Biochemist: A helical surface that mixes small alanines and greasy leucines with acids and arginines poses a chemical problem: how do you cover the nonpolar parts without stranding a charge? Here it belongs to a TIGR00153 family protein from Chromatiaceae.

The target is: MKSTNPIGALFGRSPFKPMQEHMRFVNDCVAQTPLLFEALIAGDPDSLETIKTTIFAWEDRANGLKHQIRLHLPRSLFMPVDRRDLLDLLDRQDAIADTAKDIASLLVQREIPVPLDLRDDLRALVLSCTAACAQAMAVIDELDELIETGFQGAEATRVEQMVEELDRRGRAADALGMALARSLFRQEDRMDPVTVIVWHQLIQWVGNLADGAEKVGDHLLPLIAR

The starting nanobody is: QVQLQESGGGLVQPGGSLRLSCAASGDTSSIHEVGWYRQAPGHQRELVAVKLIYGGPDYTESVKGRFTISRDNARKMVYLQMNSLKPEDTAVYYCNADSLYYYGPSLRLYKYWGQGTQVTVSS

Structural biologist: Numbering runs sequentially along each chain. All the structures and outcomes here are computed, not measured, and real binding may differ.

Biochemist: In the nanobody's CDR3, S106 hydrogen-bonds to target D28, while L107 rests on A31 and bonds to N27 through its backbone. Is binding better or worse with S106A and L107F?

Structural biologist: Worse, by prediction, with no reliable pose. Losing the hydroxyl or adding a bulky ring could each be responsible.

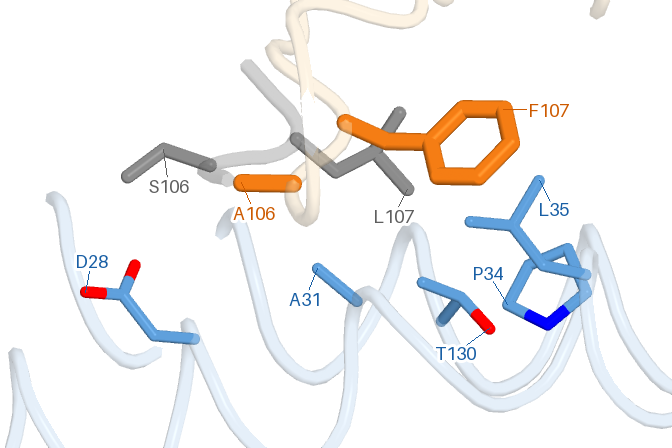
S106A and L107F overlaid on the earlier pose near D28 and A31, with old side chains gray, new ones orange and target residues blue. Throughout, dashed lines are the polar contacts of just the one model drawn; only those that persist from model to model count as bonds in the text.

Biochemist: CDR3's Y102 lies against target A31 and L35 and hydrogen-bonds to the A31 backbone. Is Y102F worth pursuing?

Structural biologist: No, it is predicted to bind worse, and its placement is uncertain. The missing hydroxyl may matter, though that doesn't make the bond indispensable.

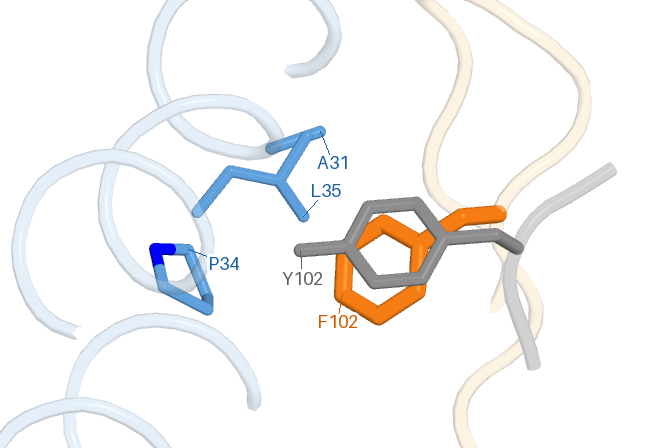
Y102F beside target A31, P34 and L35.

Biochemist: How would L107V alone change the interaction, given that leucine's contacts with target N27 and A31?

Structural biologist: It is expected to weaken it, and no convincing pose emerges. Valine keeps the backbone groups, so perhaps leucine's reach and shape matter.

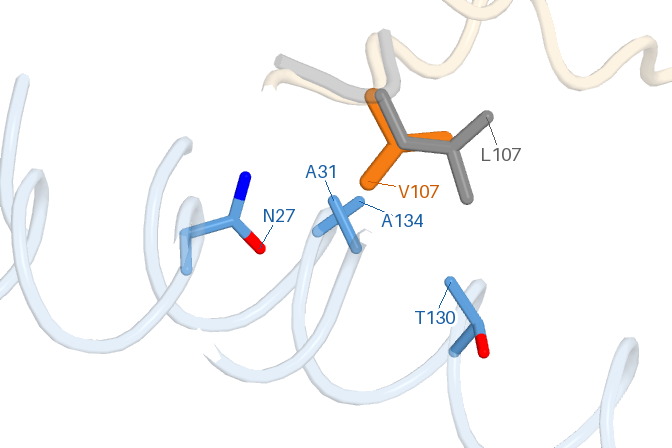
L107V with target N27, A31, T130 and A134.

Biochemist: S99 in CDR3 has no consistent contact with the target. Any penalty from S99A?

Structural biologist: None; it's a predicted bonus, and this becomes the template. A99 makes no lasting contact either, but the nanobody's Y54 gains packing against target D120 and L127. The effect may be indirect, through loop shape.

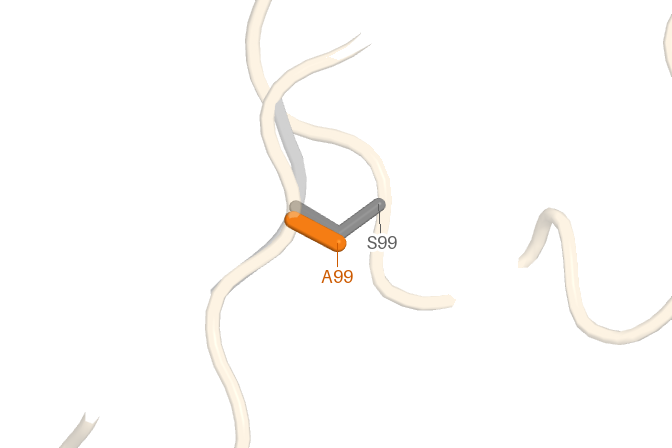
S99A, with no target residue close enough to draw.

Biochemist: CDR2's V50 touches target R168, and CDR3's K111 forms a salt bridge with E165 while sitting near R169. Is binding preserved, improved or reduced following V50G and K111R?

Structural biologist: Sharply reduced in the prediction, without a dependable pose. Glycine removes packing and may loosen the strand, while arginine keeps a positive charge near R169. I can't separate their effects.

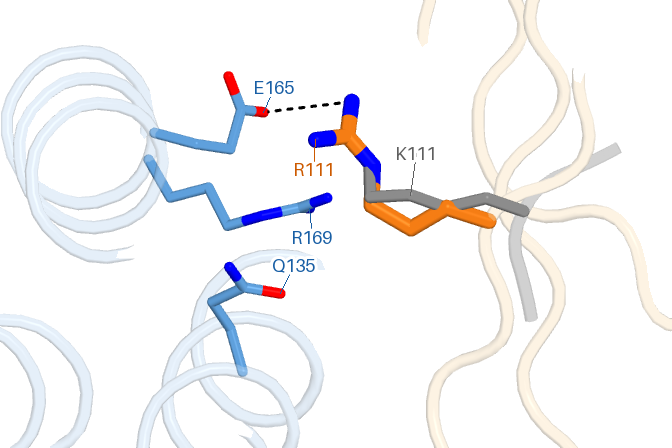
K111R near target Q135, E165 and R169.

Biochemist: Is binding better or worse with K111Y, which gives up that bridge to E165?

Structural biologist: Better, the model says, so it is carried forward. Y111 hydrogen-bonds to target Q135 and R169, and a neutral, polar ring plausibly avoids lysine's repulsion from R169. The nanobody's H32 also shifts from target A131 to L127, and its D98 is no longer close to E165.

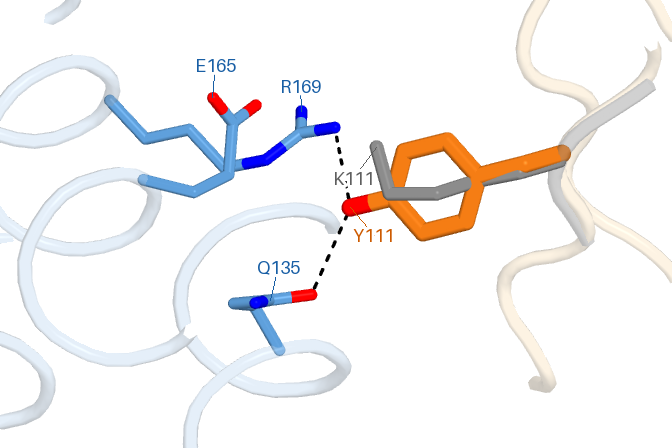
K111Y among target Q135, E165 and R169.

Biochemist: CDR1's E33 pairs with target R168, though it lies near E165. CDR2's Y54 covers D120, R123, A124 and L127. Is E33S with Y54H worth pursuing?

Structural biologist: No, predicted binding is far worse, and the pose is unresolved. Removing a salt bridge and shrinking a well-packed ring could both hurt.

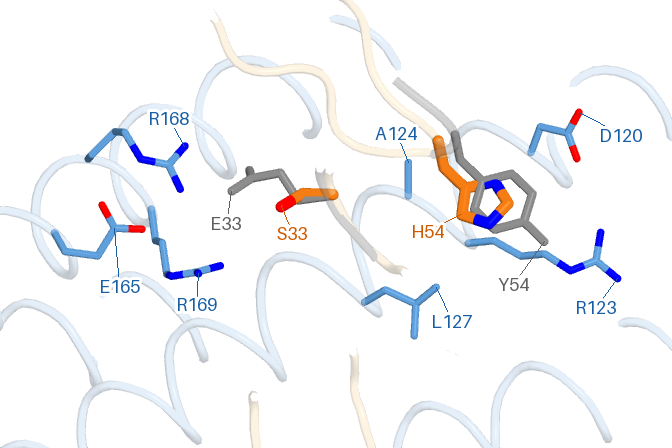
E33S and Y54H overlaid on the earlier pose, with target D120, R123, A124, L127, E165, R168 and R169.

Biochemist: H32 in CDR1 touches target L127, and L52 in CDR2 touches L176. How would H32F with L52M change things?

Structural biologist: They should strengthen the modelled interaction, and both join the template. F32 sits on target A131, and M52 on A124 and S128. A nonpolar ring and a flexible chain probably suit this run of small helix residues, though neither mutation can claim sole credit.

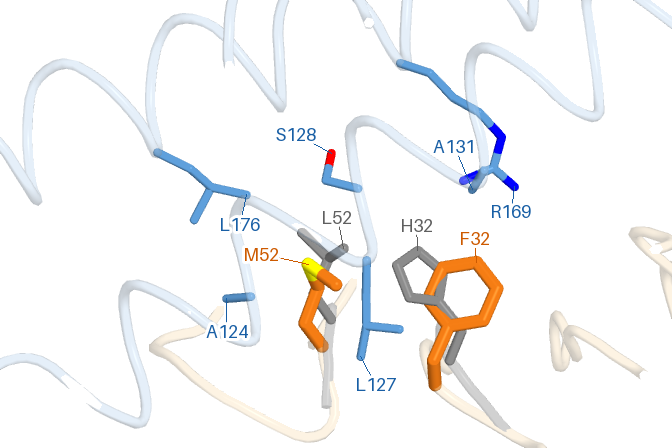
H32F and L52M near target A124, L127, S128, A131 and L176.

Biochemist: Back in CDR3, S106 bonds to target D28, and Y110 has no persistent partner. Any penalty from S106H with Y110K?

Structural biologist: None; the prediction improves, and both are kept. H106 retains the hydrogen bond and also packs against D28, while K110 finds no regular contact. Elsewhere, F32 adds target L127 and Y111 bonds to E165, though P105 leaves D28. Histidine's extra surface may help, but the pair isn't separated.

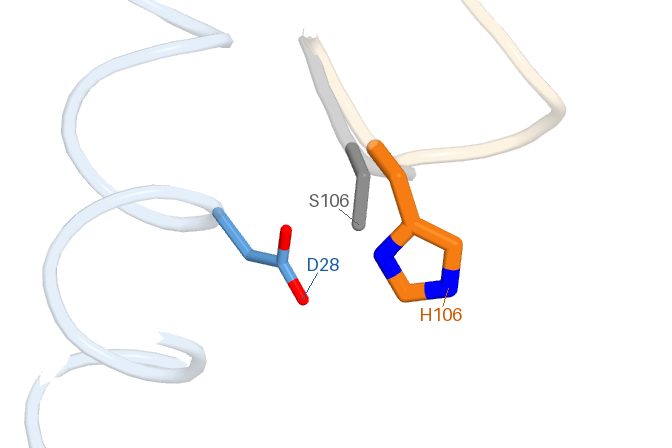
S106H beside target D28.

Biochemist: The nanobody's E33 now bridges to target R168 and R169, and CDR3's P105 rests on W58. Is binding preserved, improved or reduced after E33T and P105I?

Structural biologist: Greatly reduced, as modelled, with no trustworthy pose. Threonine can't form those salt bridges, and isoleucine lacks proline's hold on the backbone. Either loss could explain it.

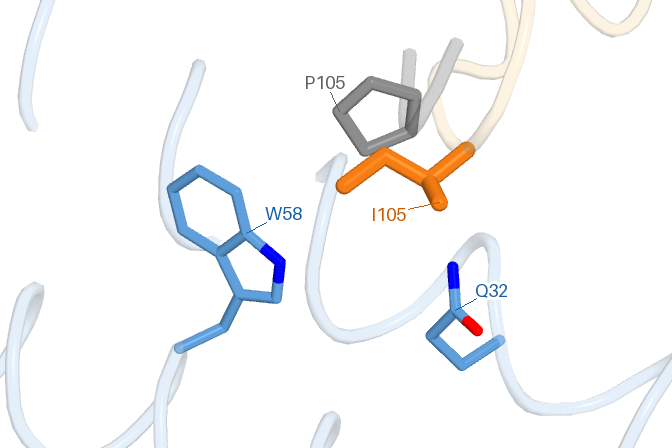
P105I near target Q32 and W58.

Biochemist: Our M52 lies across target A124, L127 and S128, and Y102 still holds A31 and L35. Better or worse with M52I and Y102K?

Structural biologist: Neither; predicted binding is about the same, and the template stays. I52 meets A124, S128 and L176, while K102 only grazes Q32 and L35. So tyrosine's hydrogen bond can be spared in this setting. The contacts don't explain why this pair is tolerated when Y102F fared worse.

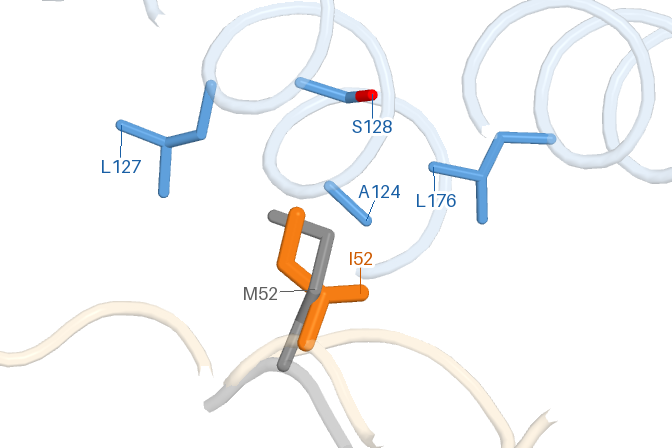
M52I with target A124, L127, S128 and L176.

Biochemist: Is M52F worth pursuing, putting a ring where methionine meets A124, L127 and S128?

Structural biologist: No, computed binding is worse. F52 contacts only target L176. A rigid ring probably fits along the helix less well than an aliphatic chain.

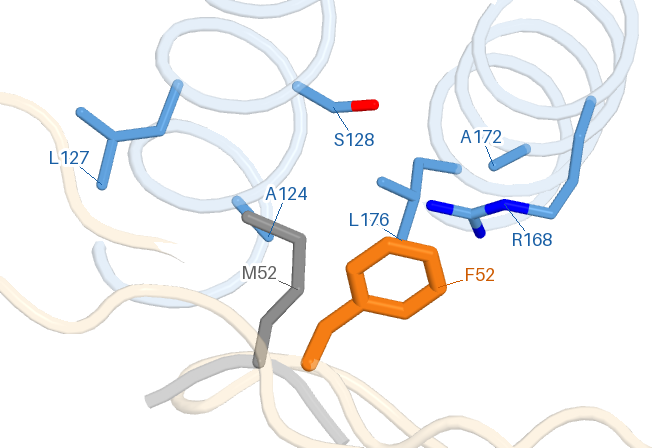
M52F near target A124, L127, S128 and L176.

Biochemist: The nanobody's F32 covers target L127 and A131. How would F32E change the interaction?

Structural biologist: It would weaken it greatly, by prediction. E32 just brushes A131, M52 loses target A124, and Y54 loses D120 and R123. New contacts from the nanobody's V50 and D58 to R168 don't compensate. A carboxylate on this nonpolar patch likely sheds water and gets little back.

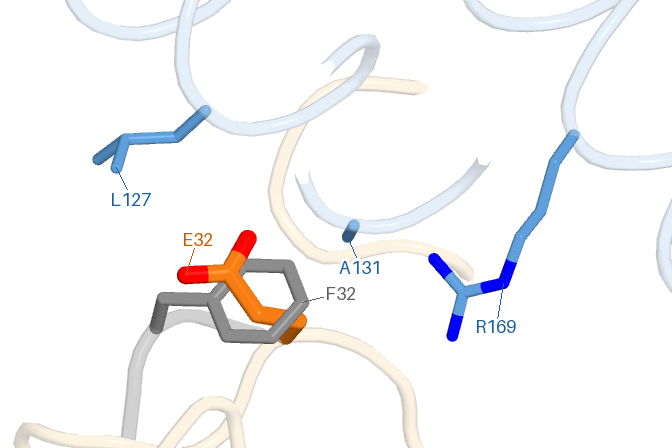
F32E beside target L127, A131 and R169.

Biochemist: Any penalty from Y54E, where tyrosine spans target D120, R123, A124 and L127?

Structural biologist: Yes, a predicted penalty. E54 touches only D120, putting acid against acid, and framework L47 loses target R168. Repulsion and lost ring packing are the likely causes.

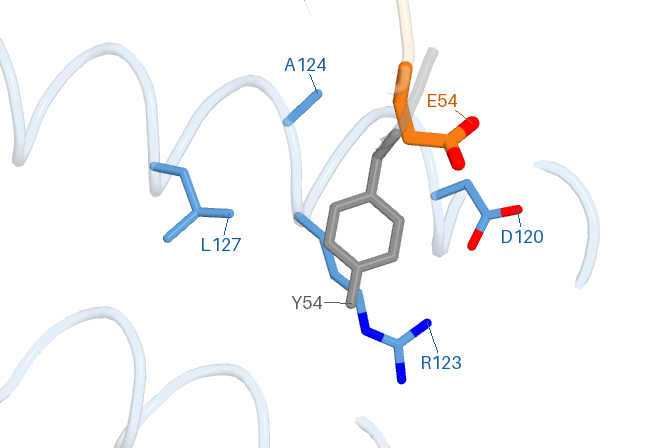
Y54E among target D120, R123, A124 and L127.

Biochemist: Which design comes out best overall?

Structural biologist: The template carrying H32F, L52M, S99A, S106H, Y110K and K111Y. It is predicted to bind far better than the start, with a confidently modelled interface.

Its sequence is: QVQLQESGGGLVQPGGSLRLSCAASGDTSSIFEVGWYRQAPGHQRELVAVKMIYGGPDYTESVKGRFTISRDNARKMVYLQMNSLKPEDTAVYYCNADALYYYGPHLRLKYYWGQGTQVTVSS

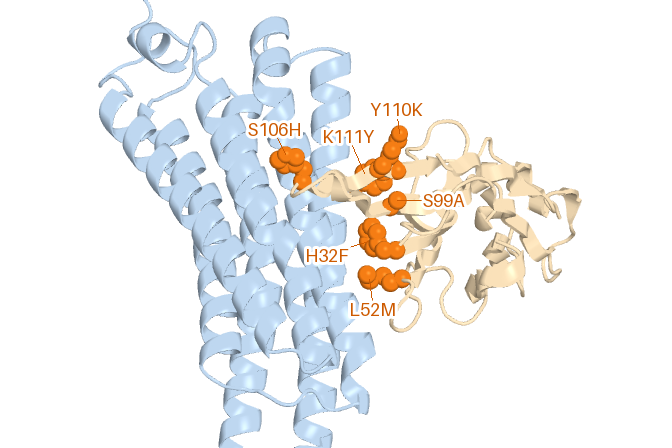
The final complex, with the target pale blue, the nanobody pale orange and side chains that differ from the start as orange spheres.

Biochemist: So what does this target want from a binder?

Structural biologist: The predictions favor nonpolar cover over the target helix from A124 to A131: phenylalanine at nanobody position 32, an aliphatic chain such as methionine at 52, and tyrosine at 54. At target R168 and R169 they favor keeping the acidic E33, although it was only ever changed alongside another residue, and placing a neutral hydrogen-bonding tyrosine at 111.

Elsewhere in CDR3, they favor alanine at 99, proline on target W58, a hydrogen-bond donor at 106 for D28, and leucine at 107 against A31. The evidence for 105 and 106 comes from paired mutations, and that for tyrosine at 102 is mixed. They argue against acids at 32 or 54, phenylalanine at 52 or 102, and shortening L107.